Researcher: The target is a group-specific protein from Bacillus.

Target sequence: MDQDKERRIGVLTEMLKDKIESIEKRNATHVYDEVNEAFGKHMAFILSKEEFSHFTVADLKPVSDVLVDFQNRYSKRCEV

Starting nanobody: EVQLVESGGGLVQAGGSLRLSCVASGINIRYLVMAWYRQPPGNERDWVATIVYDVTKYADSVKGRFTVSRDNAKNTLYLQMNSLEPEDTATYYCWDLNMNIWGQGTLVTVSS

Predicted complex (target, then binder):
């Protein structure tokens, strides 16, 4: 992955992290569903933009990992 | 356990149509990035189509002929293939980006 692509993926990753953190801080009744929806909309945004059209789906794994990390944290919280 | 199971493959004449299904279990695909890939005999696995939420993307070779869709109630991903050509012959796989999980594949053979 070239340096510019890597940098732009990093920005997109941090944007999703910030959205998820905001949802978690609200301590919303439906935090799990809200986070999954925010992820889906974020990925849909990326895939719909011409400026990101050269990214492969595999390039977006770091962004997807943000959701996996949330799901792991959420699952542990519910197990207690 | 997370599983993706493809079905609907078979033998079809050129110009025909076929609909593939990918039933997911152990994971809710509603919000996830899902894709179809295909592997022609003796070749590498090629990207075909991607779906997330209401956005779809297609490889140039299948645009206008293939449609990816999702039925959230059935947790199932579909690939509608129309105007099939012999070069569409391949094993078709569904794939989930989040877990990096592949199905077992379903063989599509298009005869001339």
């Amino acid at each position: 992955m070239d340096q510019d692509k890597e940098r732009r993926i990093g920005v997109l990753t941090e944007m999703l992290k910030d959205k998820i953190e905001s949802i978690e801080k609200r301590n919303a009744t439906h935090v799990y569903d809200e986070v999954n929806e925010a992820f889906g909309k974020h990925m849909a945004f990326i895939l719909s933009k011409e400026e990101f059209s050269h990214f492969t789906v595999a390039d977006l794994k770091p962004v997807s990992d943000v959701l996996v990390d949330f799901q792991n944290r959420y699952s542990k919280r519910c197990e207690v | 356990e997370v599983q993706l199971v493809e079905s609907g493959g078979g033998l079809v004449q050129a110009g025909g149509s076929l609909r593939l299904s990918c039933v997911a279990s152990g994971i809710n695909i509603r919000y996830l990035v899902m894709a179809w890939y295909r592997q022609p005999p003796g070749n590498e696995r090629d990207w075909v189509a991607t779906i997330v939420y209401d956005v779809t993307k297609y490889a140039d070779s299948v645009k206008g002929r293939f449609t990816v869709s999702r039925d959230n109630a059935k947790n199932t991903l579909y690939l509608q293939m129309n105007s099939l050509e012999p070069e569409d012959t391949a094993t078709y796989y569904c794939w989930d980006l989040n877990m990096n999980i592949w199905g077992q594949g379903t063989l599509v053979t298009v005869s001339s």

Modeller: Every structure and outcome here is a prediction, and none has been tested experimentally.

Researcher: Numbering each chain sequentially, the first design changes the nanobody's Thr50 to Glu, Val52 to Tyr and Asn98 to Leu. On the target, Thr50 touches Val57, and Val52 touches Gly40, Met43, Ala44 and Leu47. Asn98, in CDR3, meets Phe39 and makes a backbone hydrogen bond to Lys61. What happens?

Modeller: The modelled interface deteriorates sharply, leaving no reliable pose. A charge beside a nonpolar valine or a large ring against the helix could be responsible, but the changes can't be separated.

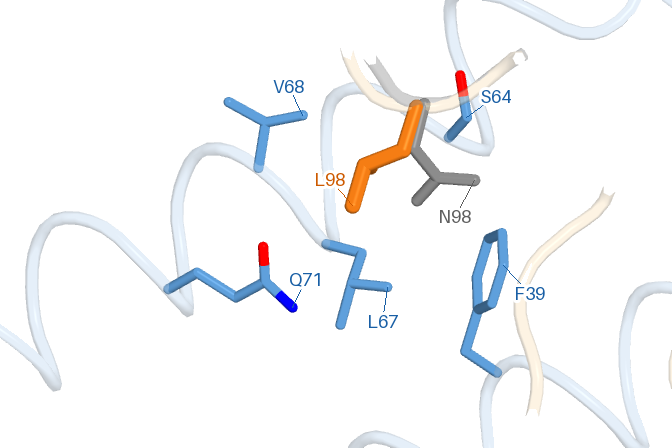
Asn98 to Leu near the target's Phe39, Leu67 and Val68, with the old side chain gray, the new one orange and target residues blue. Only one of the repeated predictions is pictured each time, with dashes for its possible hydrogen bonds; the text follows the consensus of the predictions, so the two can differ.

Researcher: What about Tyr31 to Asn, Lys57 to Val and Asn98 to His? Tyr31, in CDR1, rests on the target's Asn36 and Glu37, while Lys57, in CDR2, only grazes its Leu47.

Modeller: That is computed to be very unfavorable, and the nanobody can't be placed with confidence. Shortening two side chains may remove useful contact.

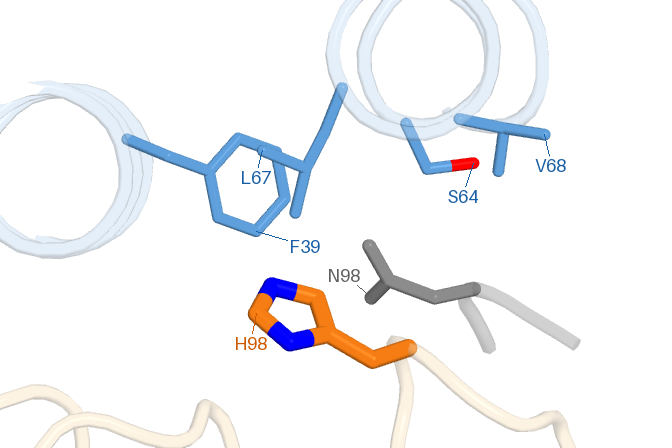
Asn98 to His beside the target's Phe39, Ser64, Leu67 and Val68.

Researcher: And Tyr31 to His with Asn98 to Leu, from those same contacts?

Modeller: The modelled interface improves, and this becomes the baseline. His31 keeps the target's Asn36 and Glu37. Leu98 retains the backbone bond to Lys61 and trades Phe39 for Ser64, Leu67 and Val68, a largely nonpolar patch that plausibly suits leucine. The nanobody's Tyr53 also gains a hydrogen bond to the Glu37 backbone, and its Leu97 a backbone bond to Lys61. Neither change earns sole credit, but the first design's trouble now seems to lie at 50 or 52.

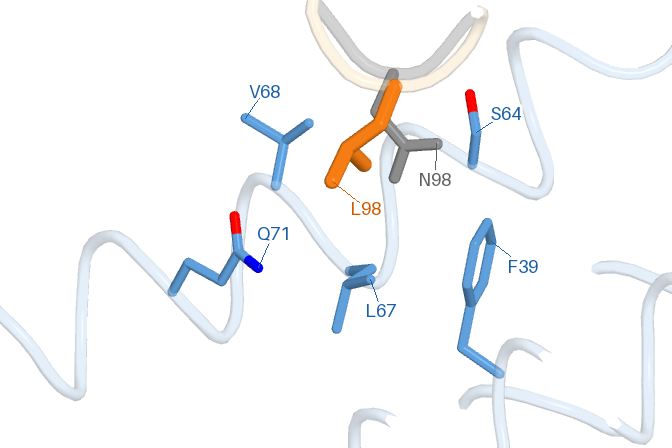
Asn98 to Leu among the target's Ser64, Leu67, Val68 and Gln71.

Researcher: Next come Thr50 to Ile, Val55 to Ile and Leu98 to Lys. Thr50 meets the target's Val57, Val55 its Ala44, Leu47 and Ser48, and Leu98 that nonpolar patch.

Modeller: The modelled interface deteriorates badly, with no dependable pose. Lysine's charge may be poorly accommodated by the patch, or the isoleucines may crowd their neighbours.

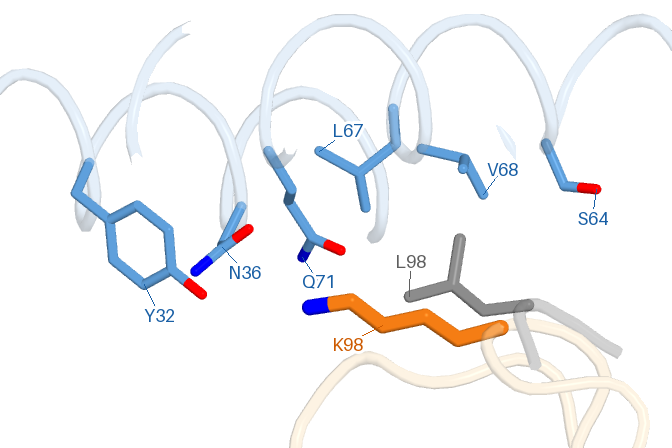
Leu98 to Lys, overlaid on the baseline pose, near the target's Leu67, Val68 and Gln71.

Researcher: How about Val33 to Asp, Leu97 to Phe and Leu98 to Phe? Val33 touches the target's Met43, Leu97 its Val57, Lys61 and Ser64, and Leu98 the adjoining patch.

Modeller: Together they are computed to be strongly unfavorable, and the placement is uncertain. Burying aspartate against methionine is probably costly, and two rigid rings may not fit where leucines did.

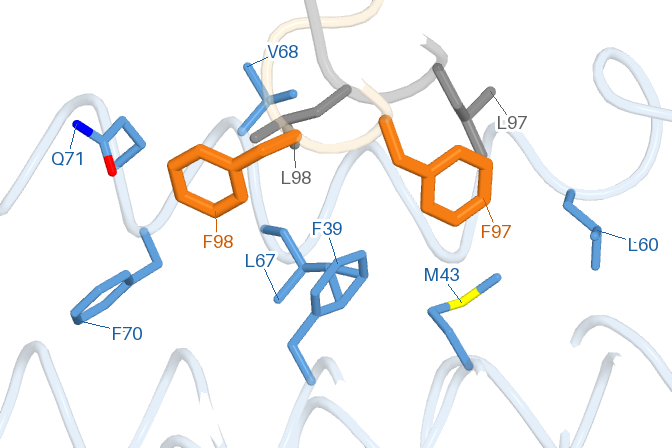
Leu97 to Phe and Leu98 to Phe near the target's Phe39, Leu60, Leu67 and Val68.

Researcher: Suppose Val33 to Asp comes with Tyr53 to Phe and Val55 to Phe. Besides its bond to the target's Glu37, Tyr53 lies against Gly40 and Lys41, and Val55 sits along the same helix.

Modeller: The modelled interface deteriorates severely, and no convincing complex emerges. Asp33 is again a suspect, though Phe53 lacks tyrosine's hydroxyl and Phe55 adds considerable bulk.

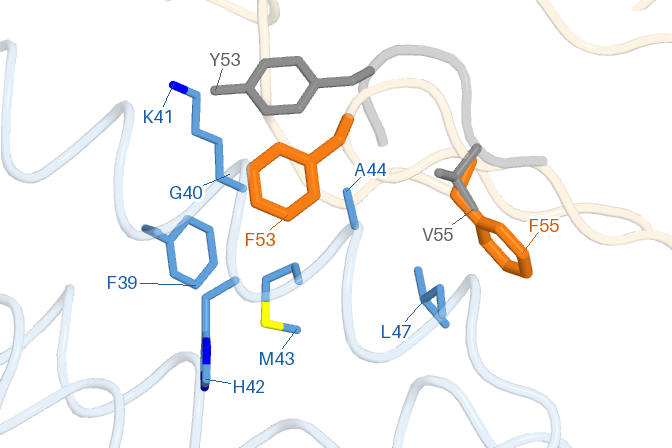
Tyr53 to Phe and Val55 to Phe, overlaid on the baseline pose, by the target's Gly40, Lys41, Ala44 and Leu47.

Researcher: What of Val33 to Arg and Val52 to Trp? Both valines touch the target's Met43, and Val52 also covers Gly40 and Ala44.

Modeller: The pair is computed to be highly unfavorable, with no trustworthy pose. Glycine and alanine let a partner come close to a helix, so these much larger side chains may hold the nanobody away.

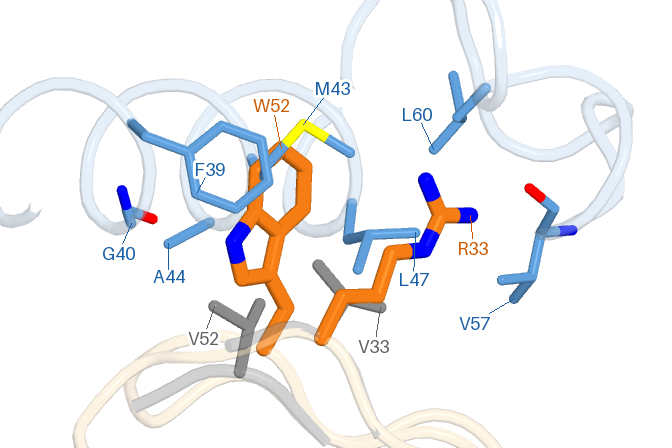
Val52 to Trp and Val33 to Arg, overlaid on the baseline pose, near the target's Gly40, Met43 and Ala44.

Researcher: Then His31 to Arg and Tyr53 to His? His31 lies on the target's Asn36 and Glu37, and Tyr53 spans Glu37, Gly40 and Lys41.

Modeller: The modelled interface deteriorates greatly, and the pose is unresolved. Arginine might be expected to pair with Glu37, so the contacts offer no clear explanation.

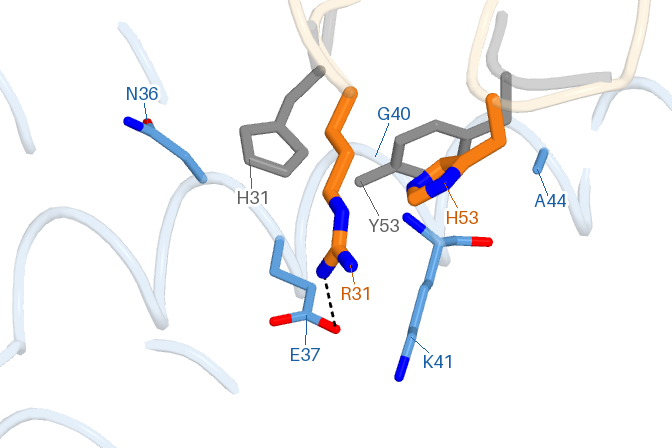
Tyr53 to His and His31 to Arg beside the target's Asn36, Glu37, Gly40 and Lys41.

Researcher: Consider Val52 to Arg, Tyr53 to Leu and Val55 to Ile. These CDR2 residues line the target helix from Glu37 to Ser48.

Modeller: This is computed to be very unfavorable, without a credible placement. Arginine could be too long and too charged for valine's snug site, although the other changes may contribute.

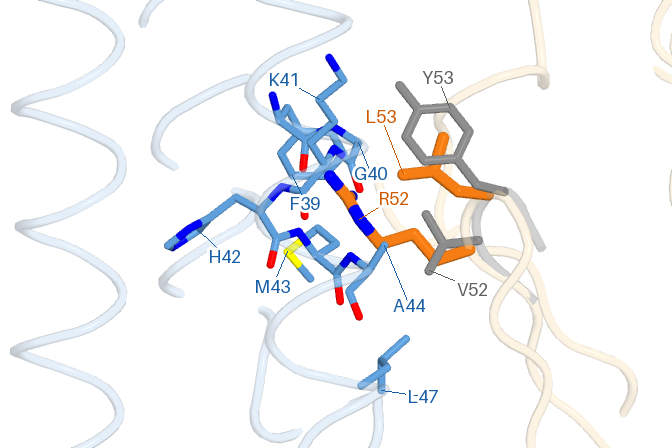
Val52 to Arg and Tyr53 to Leu, overlaid on the baseline pose, along the target's Gly40, Lys41, Met43 and Ala44.

Researcher: How do Tyr53 to His, Lys57 to Arg and Leu98 to Met fare? Tyr53 has its bond to the target's Glu37, Lys57 now rests on Leu47, and Leu98 covers Ser64, Leu67 and Val68.

Modeller: The modelled interface improves, and all three enter the baseline. His53 keeps the target's Gly40 and Lys41 without the Glu37 bond, while Arg57 hydrogen-bonds to the Leu47 backbone. Met98 keeps Lys61, Leu67 and Val68, and reaches Gln71 in place of Ser64. The nanobody's Val33 gains Phe39, though its Leu97 loses the bond to Lys61.

Arginine's hydrogen bonding and methionine's flexible reach may both help, but neither is isolated. Since His53 is tolerated here, Arg31 looks the likelier problem in the earlier pair.

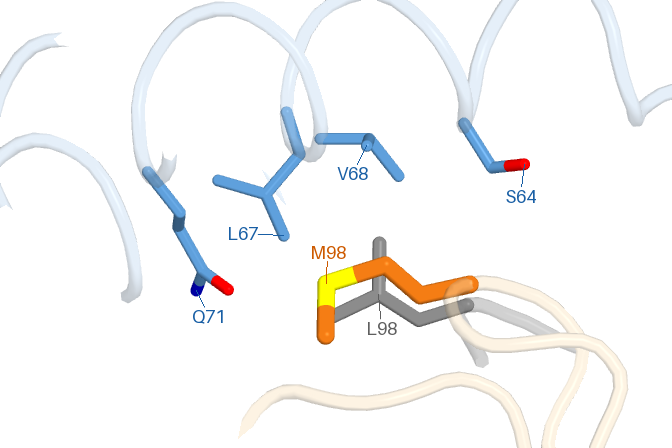
Leu98 to Met against the target's Ser64, Leu67, Val68 and Gln71.

Researcher: Now Val55 to Phe, Arg57 to Asn and Leu97 to Phe? Val55 and Arg57 both engage the target's Leu47, and Leu97 nestles among its Val57, Leu60, Lys61 and Ser64.

Modeller: The modelled interface deteriorates steeply, with no secure pose. The rings may overfill their sites, and asparagine is probably too short for arginine's bond.

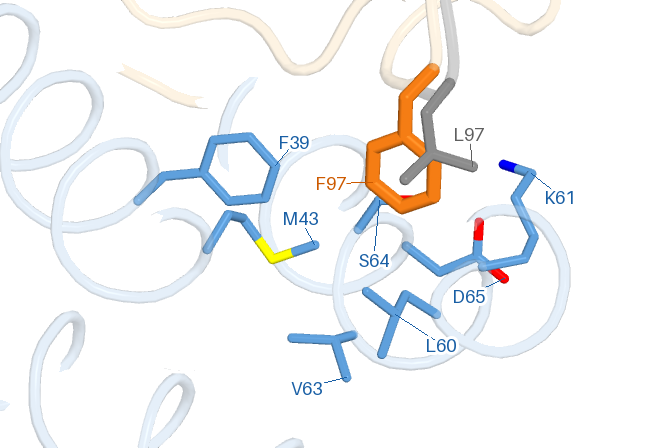
Leu97 to Phe, overlaid on the baseline pose, near the target's Leu60, Lys61 and Ser64.

Researcher: And Val33 to Gln with Leu97 to Met? Val33 touches the target's Phe39 and Met43, and Leu97 occupies that same niche.

Modeller: They are computed to be strongly unfavorable, leaving the placement in doubt. Glutamine brings a polar amide to a greasy surface, and methionine may not reproduce leucine's branched fit.

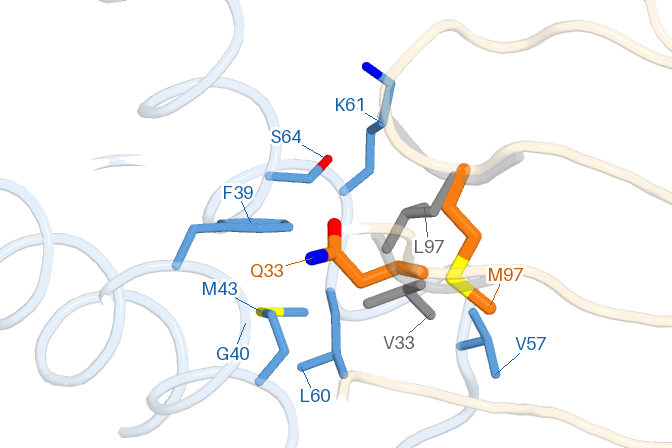
Leu97 to Met and Val33 to Gln, overlaid on the baseline pose, by the target's Phe39, Met43 and Leu60.

Researcher: What about Val52 to Leu and Arg57 to Lys? Val52 sits on the target's Gly40, Met43 and Ala44, and Arg57 bonds to its Leu47.

Modeller: Conservative as they are, the modelled interface deteriorates drastically and no firm pose remains. Lys57 was present in earlier baselines, so I suspect leucine's extra bulk, though losing arginine's bond may matter too.

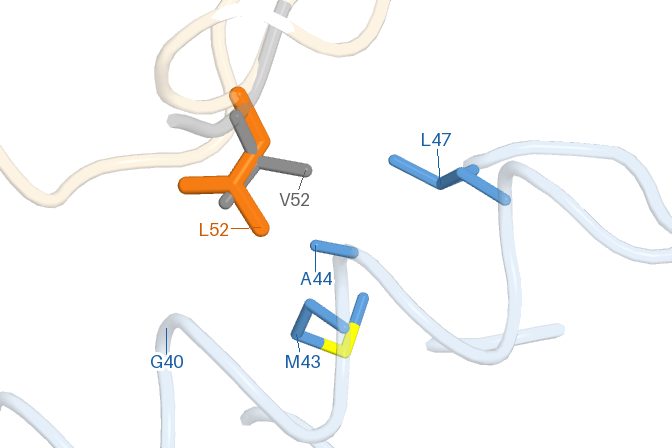
Val52 to Leu facing the target's Gly40, Met43, Ala44 and Leu47.

Researcher: Take Val33 to Ile, Leu97 to Ile and Met98 to Gln. Val33 meets the target's Phe39 and Met43, while the two CDR3 residues cover the helix from Val57 to Gln71.

Modeller: The combination is computed to be very unfavorable, and its pose is unreliable. Isoleucine alters the shape at both sites, and glutamine may suit the target's Leu67 and Val68 less than methionine does.

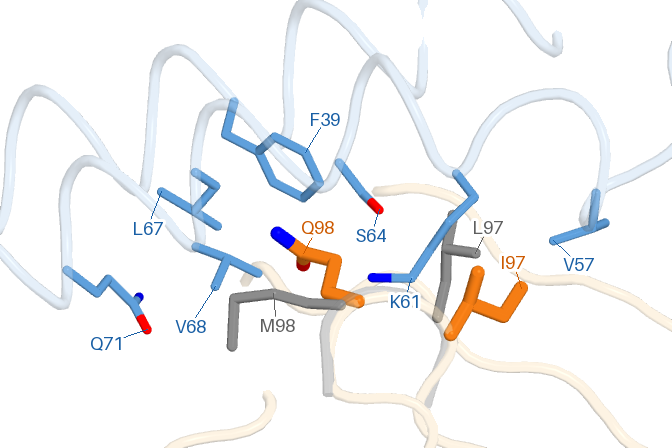
Met98 to Gln and Leu97 to Ile, overlaid on the baseline pose, near the target's Lys61, Leu67 and Val68.

Researcher: And Val55 to Leu with Met98 to Gly? Val55 touches the target's Ala44, Leu47 and Ser48, and Met98 its Leu67, Val68 and Gln71.

Modeller: The modelled interface deteriorates heavily, with no clear placement. Glycine removes the side chain covering that patch and may loosen the loop, while Leu55 could add crowding.

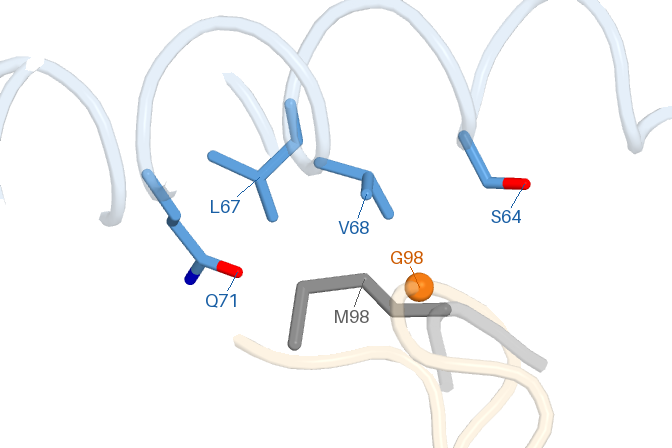
Met98 to Gly beside the target's Ser64, Leu67, Val68 and Gln71.

Researcher: What follows from Arg57 to Lys and Trp95 to Ile? Arg57 bonds to the target's Leu47, and Trp95, in CDR3, leans on the target's Val57.

Modeller: That is computed to be highly unfavorable, and the complex is poorly defined. Removing the broad tryptophan ring may leave a gap or unsettle CDR3, but lysine could share the blame.

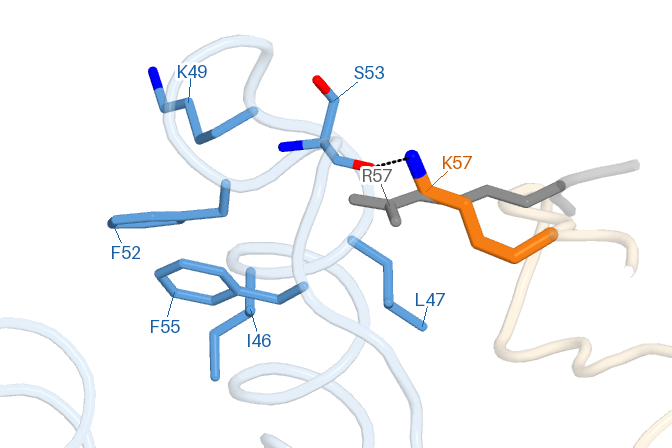
Arg57 to Lys near the target's Ile46, Leu47 and Lys49.

Researcher: And Arg57 to Ser with Leu97 to Val, given arginine's bond to the target's Leu47 and leucine's contacts with its Val57, Leu60, Lys61 and Ser64?

Modeller: The modelled interface deteriorates sharply, yielding no believable pose. Both shorter side chains probably fall short of their partners.

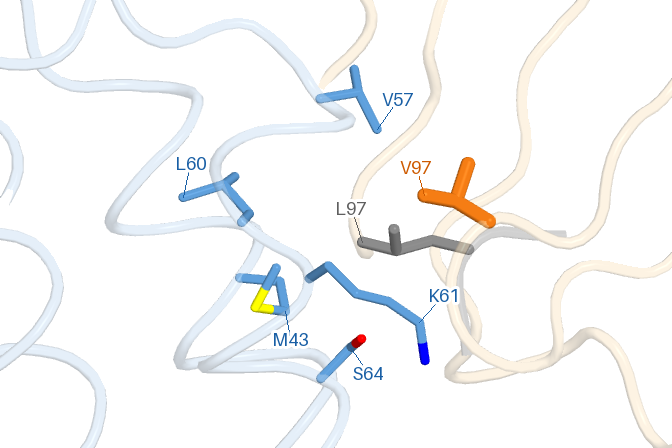
Leu97 to Val, overlaid on the baseline pose, among the target's Val57, Leu60, Lys61 and Ser64.

Researcher: Which design is best overall?

Modeller: The baseline carrying Tyr31 to His, Tyr53 to His, Lys57 to Arg and Asn98 to Met. Its modelled interface improves greatly on the start and is predicted with confidence.

Final nanobody: EVQLVESGGGLVQAGGSLRLSCVASGINIRHLVMAWYRQPPGNERDWVATIVHDVTRYADSVKGRFTVSRDNAKNTLYLQMNSLEPEDTATYYCWDLMMNIWGQGTLVTVSS

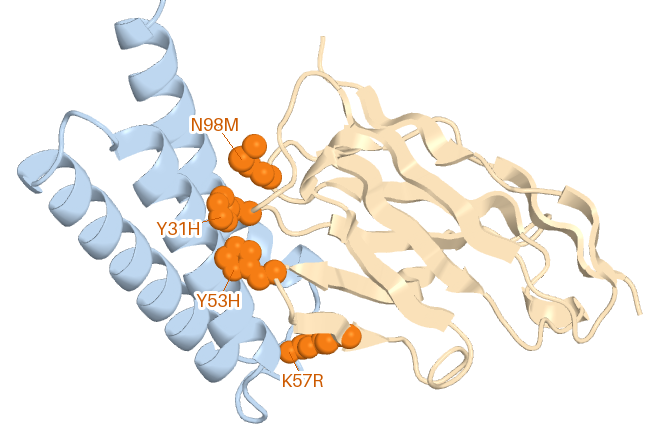
The final complex, with the target pale blue, the nanobody pale orange and side chains that differ from the start as orange spheres.

Researcher: So what does this target want from a binder?

Modeller: The predictions favor close, mostly nonpolar packing on two helical stretches. Against the target's Phe39 to Ser48, they favor compact valines at nanobody positions 33, 52 and 55. Histidines at 31 and 53 suit the more polar edge around the target's Asn36, Glu37 and Lys41, and Arg57 offers a hydrogen bond to its Leu47 backbone.

On the other stretch, they favor keeping Thr50, Trp95 and Leu97 around the target's Val57. Position 98 does well with methionine or leucine over the target's Leu67 and Val68, with a backbone bond to Lys61.

They disfavor extra bulk or charge at the valines, reshaping Leu97, and a charged or absent side chain at 98. Every design combines changes, so these are inferences about individual positions.